# Mutating a minibinder against a DUF1643 protein

The target was a DUF1643 domain-containing protein from Gammaproteobacteria.

Target sequence: MSRGRPVPHFEHVDLSNVQSCFFDDRSHRAYLKIPFAGARGSETLCVIGQNPSAADEREADKTIHYLEKLIYLKYSQYRQLIVLNLYSQVDTTKTEQAQPLHPKCEEIFNHTLGEEANFLVVFGKLKNKGQYRFLDRARQIEPLLRSKCVFKLDLGTQYAPHPGNPKIVYNNLNVGFSSYSFADIAASNA

Starting minibinder sequence: MSSEDRSRSREIQELIAEYRQAKAEGSDEVEGLKILVGMQIDKFRRYGDRAEARRLEAQFREAERE

In silico complex, binder last:
């Protein structure tokens, strides 16, 4: 669940080439593709969170801005980020939804996981909450990630920290990556 | 061509029809539908009947020009 207020995309994002993909009057976001400006490597890093904020081609949220800055400054092999989420429903604090995952968004998600090689999971702790079955959804996608390079932010935890974690608070750039195993999903509540 | 290919082709043609309608209406789903059609045709080209893939590509290119 994302509650980020809009903030600008990081200054070295190639803003005119940021691409968003929404359905159902922007109530579902399939992805946000965020290229960086300037000469860099050719790789793509796919970020996987829980569910999207209203961030789009014009504005980021705190989580996306932090990741843009971290990756731009510390991981120059990446030309772009692709922001994905376990569910596609753009969350608002007043929204109750019967359908948190749009079929078209799911298709694009699965295709993207098949095509891309490098993933950074930022799930935070996973649990099932009503119609948001985050734990089950993460288990469901695990087979698509078995042959991929899957990372988490390295804070020494078994779960994959979110950039809002008290040791990061959207600004700690001295965080590396470590491998993430979907065997670690059960520990996400510890 | 197999019955599986025929079913997949029909689904792609329906998606192309959705894309056309979104364009006619000025819907902000146009780009998402365009991307989805492209993904589906690419998959069909890799794994399905080649002649049918070419027909789907032609339909899509025509829809793009409209």
């Amino acid at each position: 669940m994302s509650r980020g207020r809009p903030v600008p995309h990081f200054e070295h994002v190639d803003l005119s080439n940021v691409q968003s993909c929404f359905f159902d009057d922007r109530s579902h976001r399939a992805y946000l593709k965020i290229p960086f400006a300037g000469a860099r490597g050719s790789e793509t890093l796919c970020v996987i969170g829980q569910n999207p904020s209203a961030a789009d081609e014009r504005e980021a949220d705190k989580t996306i801005h932090y990741l843009e800055k971290l990756i731009y400054l510390k991981y120059s092999q990446y030309r772009q980020l692709i922001v994905l989420n376990l569910y596609s429903q753009v969350d608002t604090t007043k929204t109750e939804q019967a359908q948190p995952l749009h079929p078209k968004c799911e298709e694009i998600f699965n295709h993207t996981l098949g095509e891309e090689a490098n993933f950074l999971v930022v799930f935070g702790k996973l649990k099932n909450k009503g119609q948001y079955r985050f734990l089950d959804r993460a288990r469901q996608i695990e087979p698509l990630l078995r042959s991929k390079c899957v990372f988490k932010l390295d804070l020494g935890t078994q779960y994959a920290p979110h950039p809002g974690n008290p040791k990061i608070v959207y600004n700690n750039l001295n965080v590396g990556f470590s491998s993430y195993s979907f065997a670690d999903i059960a520990a996400s509540n510890a | 061509m197999s019955s599986e290919d025929r079913s997949r082709s029909r689904e792609i043609q329906e998606l192309i029809a959705e894309y056309r309608q979104a364009k006619a209406e000025g819907s902000d789903e146009v780009e998402g539908l365009k991307i989805l059609v492209g993904m589906q045709i690419d998959k069909f080209r890799r794994y399905g009947d080649r002649a049918e893939a070419r027909r789907l590509e032609a339909q899509f290119r025509e829809a793009e020009r409209e």

Every structure and every verdict on binding below came from computation, and none from measurement.

## 1. E18D and L33K

The first variant changed both helices of the binder. E18, in helix 1, had formed a salt bridge with the target's K104, and L33, in helix 2, had rested against the target's F23 and K104. The pair was predicted to be very harmful, and the starting design remained the parent.

The variant could not be placed reliably on the target. Aspartate has a shorter reach than glutamate, and a lysine at position 33 would bring positive charge close to K104. Either could have contributed.

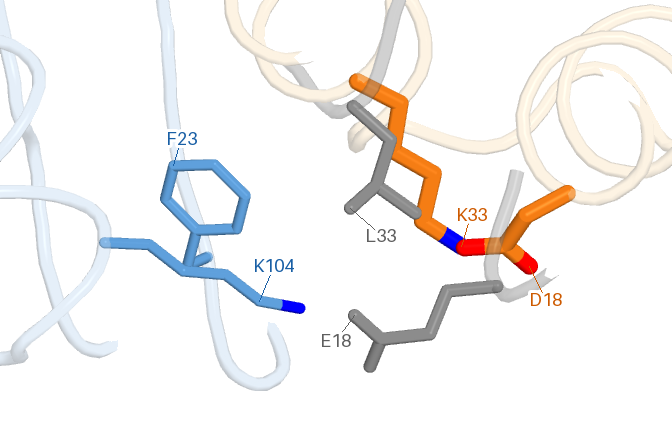
L33K and E18D with target residues F23 and K104; in the close-ups, old side chains are gray, new ones orange and target residues blue. Dashes in these pictures mark polar contacts in a single prediction; the text follows the consensus of the predictions, so the two can differ.

## 2. E18A and E29A

Alanine replaced E18, the partner of target K104, and E29 in helix 2. E29 had lain against the target's F23 and hydrogen-bonded to the backbone of D24, despite sharing that residue's negative charge. Predicted affinity decreased sharply, and both mutations were discarded.

No dependable binding mode emerged. A methyl group can form neither a salt bridge nor a hydrogen bond, but the two losses could not be weighed separately.

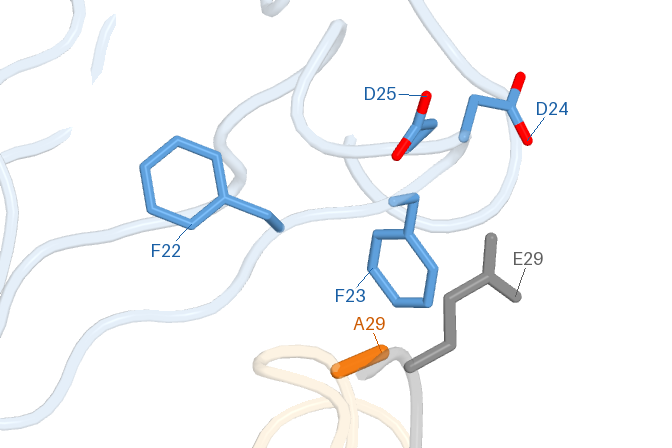
E29A beside target residues F22, F23, D24 and D25.

## 3. D28N and E29L

Binder D28, in the loop between the helices, had sat near the like-charged D25 of the target. It was mutated together with E29, which touched target F23 and the D24 backbone. The combination was predicted to be highly harmful and was not kept.

The binder's position became uncertain. Removing two acids near an acidic target loop might seem attractive, but leucine cannot accept a hydrogen bond. That interaction may have mattered more than the charge repulsion.

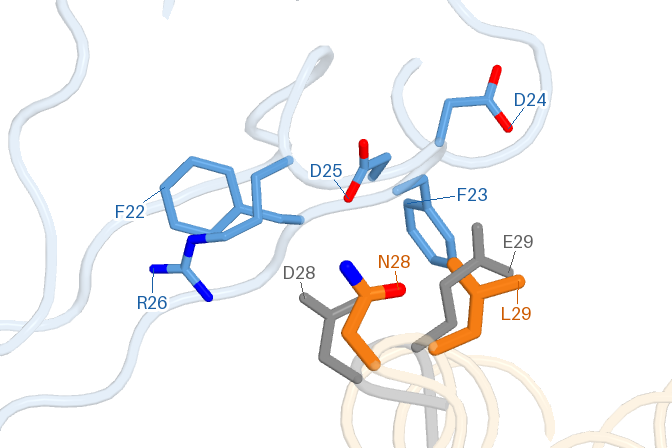
E29L and D28N, laid onto the parent's pose, with target residues F22, F23, D24, D25 and R26.

## 4. E18R

This single mutation reversed the charge of the binder residue that had paired with target K104. Predicted affinity decreased, so the parent stood.

The model gave no trustworthy arrangement of the complex. Arginine presumably turned an attraction to K104 into a repulsion, at least in the starting design's geometry.

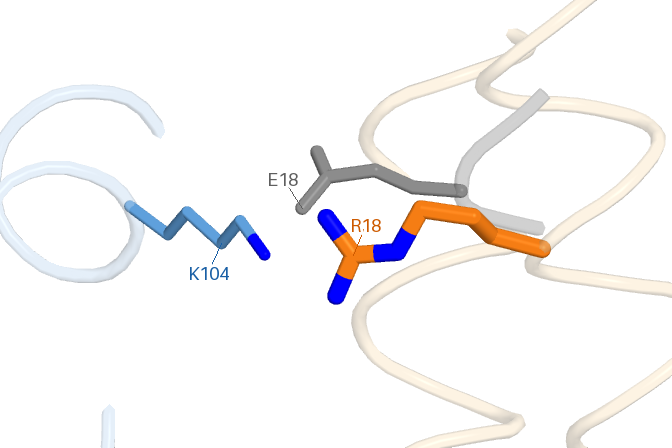
E18R next to target residue K104.

## 5. E18W and M39H

Tryptophan took the place of E18 and its salt bridge to target K104. Histidine replaced M39, which had reached from helix 2 to the target's I108 and H111. A large decrease in predicted affinity followed, and neither mutation was retained.

The new contacts could not be established. Tryptophan lacks the charge to pair with lysine, and a rigid, polar imidazole may suit I108 less well than methionine does. The harm could have come from either site.

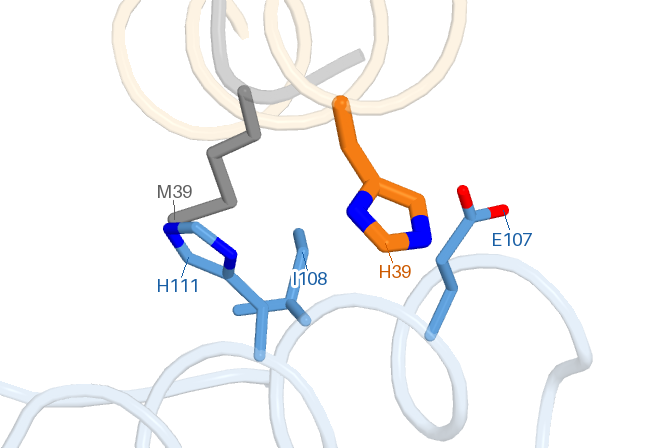
M39H with target residues E107, I108 and H111.

## 6. L36H

Binder L36, in the middle of helix 2, had nestled among K104, E107 and I108 on a target helix. Histidine at this position was predicted to be very harmful by itself, and the parent was unchanged.

No well-defined complex was obtained. The likely explanation was that this site, lined by I108 and the hydrocarbon stems of K104 and E107, needed more nonpolar surface than histidine offers.

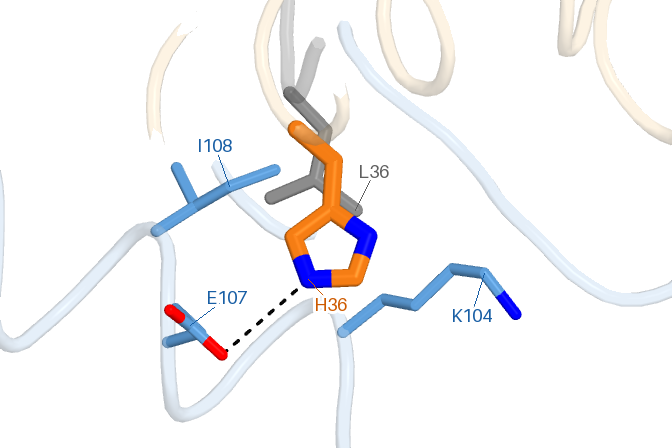
L36H among target residues K104, E107 and I108.

## 7. D28M and L33N

This variant altered D28, the neighbor of target D25, and L33, which had touched target F23 and K104. Together the mutations were predicted to be harmful, and they were dropped.

Where the binder would sit was unclear. Asparagine resembles leucine in size but is polar, so it may have been a poor partner for the F23 ring. The effect of methionine in the loop was not isolated.

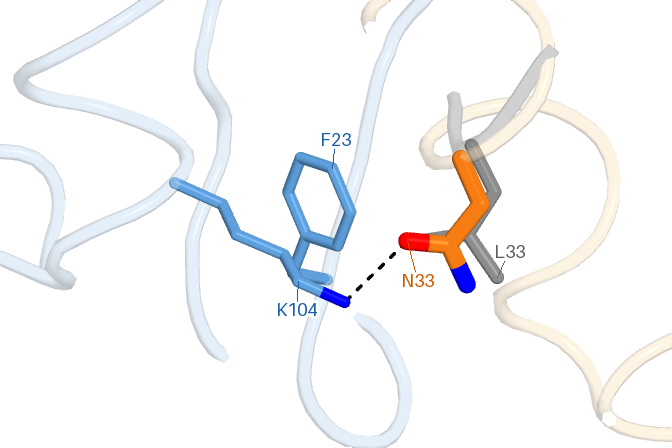
L33N near target residues F23 and K104.

## 8. L33I and L36Y

Two binder leucines were replaced: L33, beside target F23 and K104, and L36, against target K104, E107 and I108. The pair was predicted to be harmless but brought no clear gain, so the starting design stayed as the parent.

I33 only grazed F23, while Y36 kept the leucine's neighbors and added a hydrogen bond to E107. Elsewhere, binder E29 hydrogen-bonded to the target's D25 backbone, and binder E31 and I35 reached target Q19, by a hydrogen bond and by packing respectively. Gains and losses may have cancelled. Position 36 could evidently accommodate a large ring, which suggested that histidine's problem had been polarity more than size.

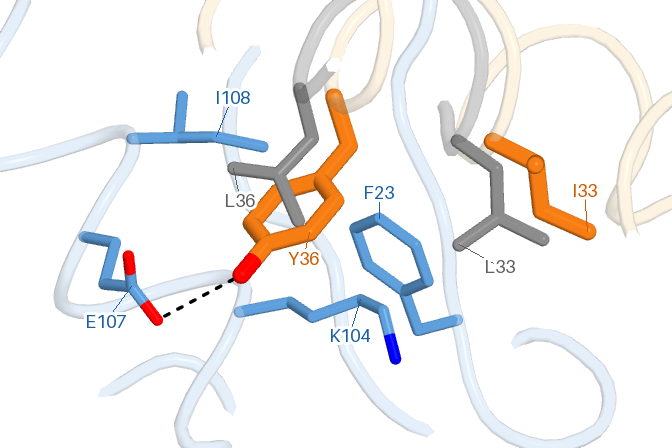
L36Y and L33I with target residues F23, K104, E107 and I108.

## 9. E29R

Arginine replaced binder E29, which had leaned on target F23 and hydrogen-bonded to the backbone of the acidic D24. Predicted affinity decreased steeply, and the mutation was rejected.

The variant found no convincing position on the target. Charge alone would have favored arginine near D24 and D25. However, arginine donates hydrogen bonds and cannot take over a carboxylate's role as acceptor, which probably made the backbone contact impossible to keep.

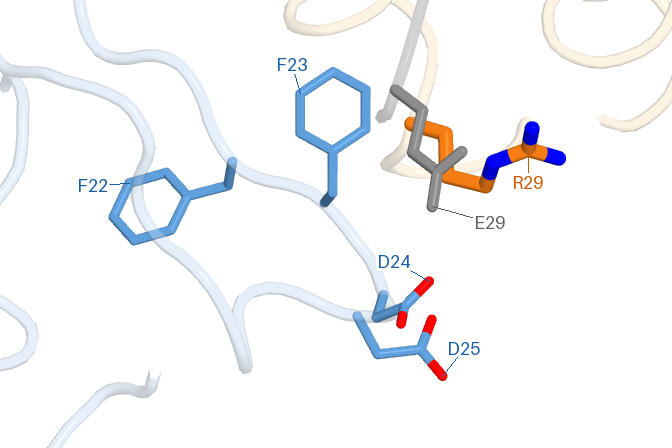
E29R facing target residues F22, F23, D24 and D25.

## 10. E29I and I35T

E29, with its contacts to target F23 and D24, was mutated alongside I35, which had pressed against the target's Y31 from helix 2. The variant was predicted to be strongly harmful and was set aside.

Its interface could not be modelled with any certainty. Threonine offers Y31 less hydrophobic surface, and isoleucine cannot hydrogen-bond through its side chain. Every replacement of E29 had now been part of a large predicted loss, although only E29R had been tested alone.

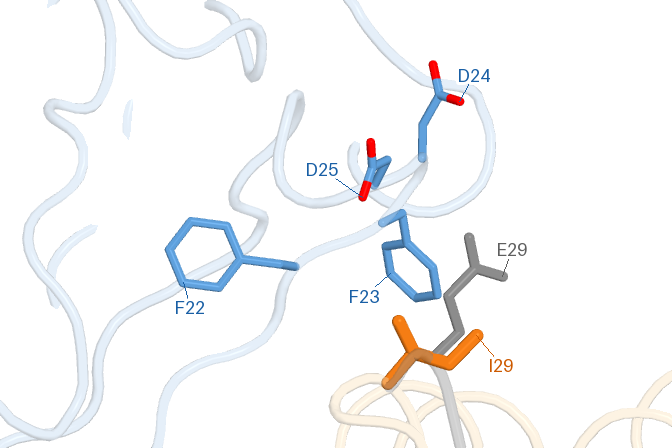
E29I beside target residues F22, F23, D24 and D25.

## 11. L36F and Q40R

These mutations lay one turn apart on helix 2. L36 had contacted the target's K104, E107 and I108, and Q40 had hydrogen-bonded to E107. Predicted affinity increased greatly, and the variant became the new parent.

F36 occupied the same site as the leucine, while R40 lay along E107 and formed a salt bridge with it. Binder K43 also paired with E107. The bridge from binder E18 to target K104 disappeared, so it was apparently dispensable in this setting. A larger nonpolar ring and better charge matching were both plausible causes of the gain, and neither mutation was tested alone.

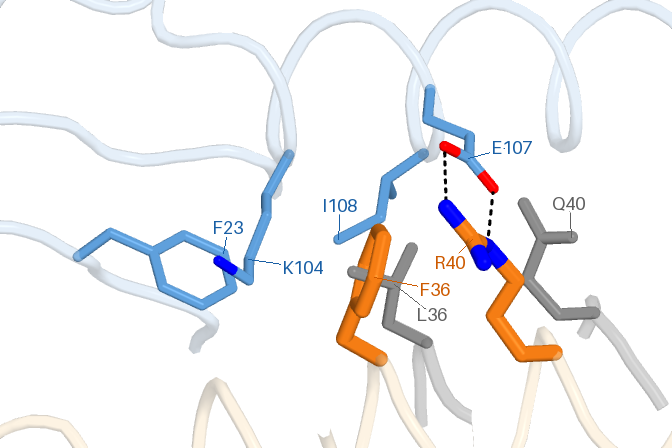
L36F and Q40R with target residues F23, K104, E107 and I108.

## 12. G32S

Binder G32, in helix 2, had made only glancing contact with C21, F22 and F23 on a target strand. Serine there was predicted to be helpful and was carried forward into the parent.

S32 fitted against C21 and F23 and hydrogen-bonded to the F22 backbone. Binder E29 gained a hydrogen bond to the target's D25 backbone, although K43 lost its bridge to E107. The small side chain probably filled a gap while satisfying a polar group on the strand.

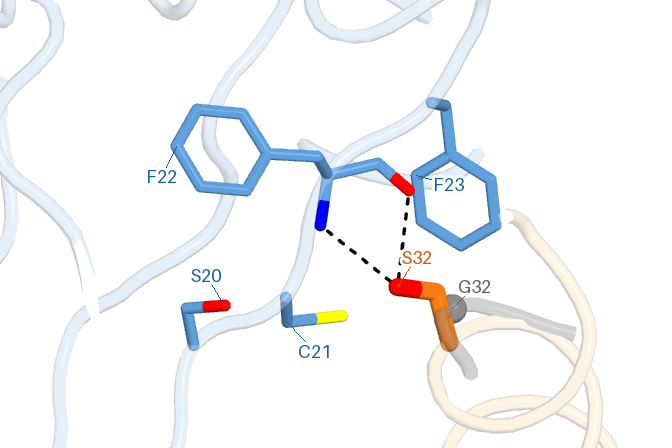
G32S against target residues S20, C21, F22 and F23.

## 13. S32N and I35M

S32 had touched target C21 and F23 and bonded to the F22 backbone, while I35 in this parent contacted target Q19, C21 and Y31. Mutating both caused a large decrease in predicted affinity, and the parent was retained.

N32 preserved the serine's interactions. M35 kept Y31 and reached I108 but left Q19 and C21, and binder D28 no longer lay close to target D25. Weaker packing on the strand or crowding by asparagine may have been responsible, but the contacts did not readily explain so large a loss.

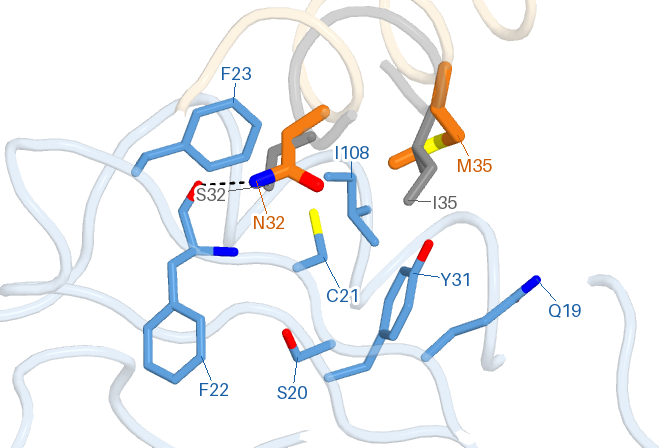
S32N and I35M with target residues Q19, S20, C21, F22, F23, Y31 and I108.

## 14. R40P

Proline was substituted for binder R40, the salt-bridge partner of target E107. This was predicted to be very harmful, and arginine stayed.

P40 made no persistent contact with the target. Binder M39 also lost touch with E107, and E29 lost its bond to the D25 backbone. Besides removing the charge, proline probably distorted helix 2, since it lacks the amide hydrogen needed for helical hydrogen bonding.

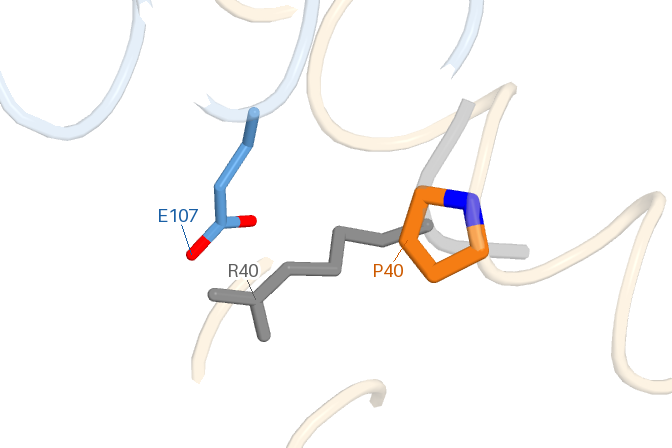
R40P opposite target residue E107.

## 15. D28G and M39V

Binder D28 had been close to the like-charged target D25, and M39 had spanned the target's E107, I108 and H111. With both side chains trimmed, predicted affinity increased, and this variant took over as the parent.

G28 had no lasting target contact, and V39 touched only H111. Binder D42 now lay against H111 and hydrogen-bonded to it, though it also approached the acidic E115. Glycine may have relieved repulsion in the loop, or valine may have let the helix settle closer to H111. The credit could not be divided.

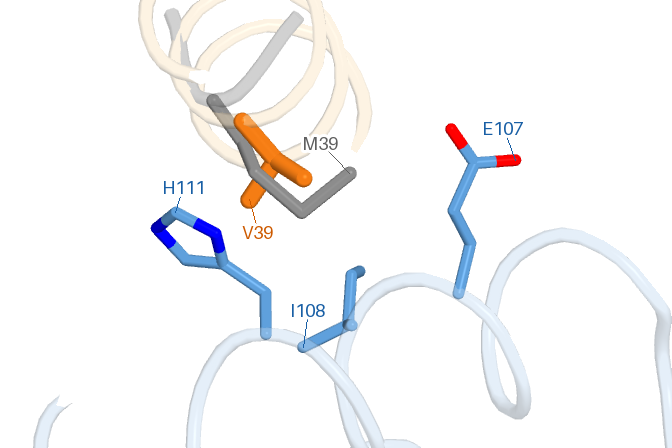
M39V with target residues E107, I108 and H111.

## 16. L33S and V39D

In this parent, L33 only brushed target F23, and V39 rested on target H111. Replacing them with serine and aspartate was predicted to be highly harmful, and both were left as they had been.

No reliable bound arrangement was found. Aspartate would place a negative charge near E107, at a site that had accepted nonpolar methionine and valine. Serine may also have removed hydrophobic support within the binder.

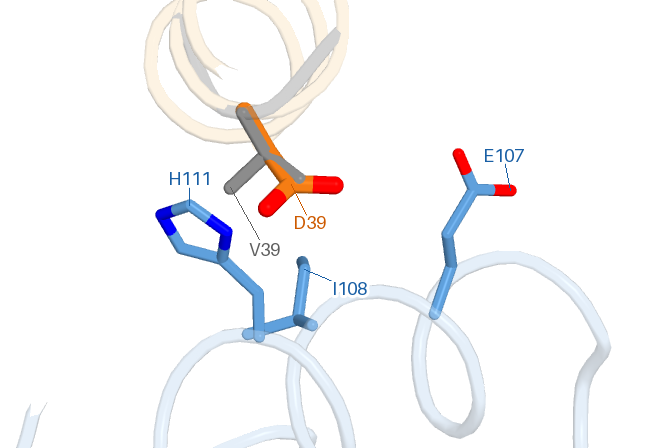
V39D, laid onto the parent's pose, with target residues E107, I108 and H111.

## 17. K43D

Binder K43, in helix 2, had regained its salt bridge with target E107 in this parent. The charge reversal was predicted to be harmless, with affinity about the same, and the parent was kept.

D43 sat near the like-charged E107 but hydrogen-bonded to target H111, while binder D42 lost its own bond to H111. This exchange did not fully explain the tolerance. Perhaps R40 was already a sufficient partner for E107.

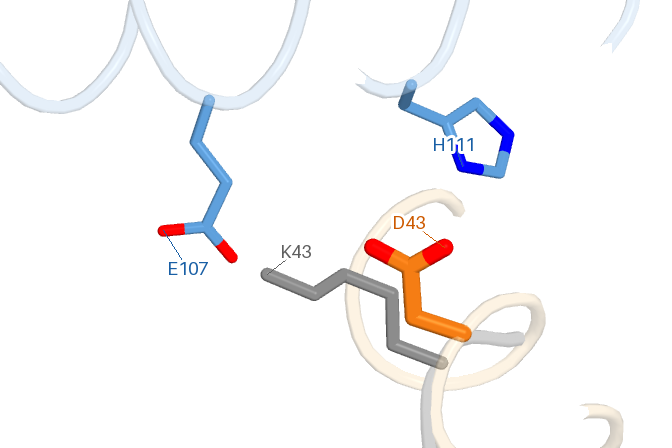
K43D with target residues E107 and H111.

## The final design and what the predictions favored

Variant 15 was the best overall. It carried D28G, G32S, L36F, M39V and Q40R, and had a much higher predicted affinity than the starting design, with a confidently modelled interface.

Final sequence: MSSEDRSRSREIQELIAEYRQAKAEGSGEVESLKIFVGVRIDKFRRYGDRAEARRLEAQFREAERE

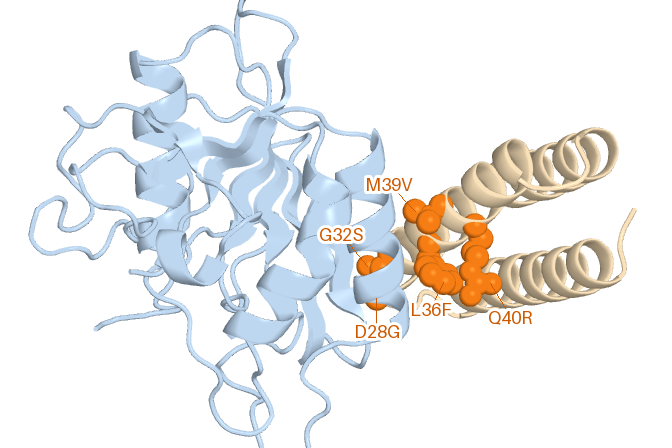
The whole final complex, with the target in pale blue, the binder in pale orange and side chains that differ from the start as orange spheres.

The predictions favored an interface carried by binder helix 2. Toward the target's strands and acidic loop, they favored glutamate at 29 to bond with the D24 and D25 backbone, a small serine at 32 for the F22 backbone, and isoleucine at 35 against Q19, C21 and Y31. Glycine at 28 belonged to a helpful pair.

Toward the target's helix, they favored a large hydrophobic residue at 36 over K104, E107 and I108, best seen as phenylalanine combined with arginine at 40 to pair with E107. A compact nonpolar residue at 39 and aspartate at 42 met H111, and R46 paired with E115. Position 43 tolerated either charge.

The predictions argued against replacing E29, even with an apparently complementary charge, and against histidine at 36, proline at 40 and, in the starting design, arginine at 18. Polar residues at 33, 35 and 39 also looked unfavorable, although that evidence came only from double mutants.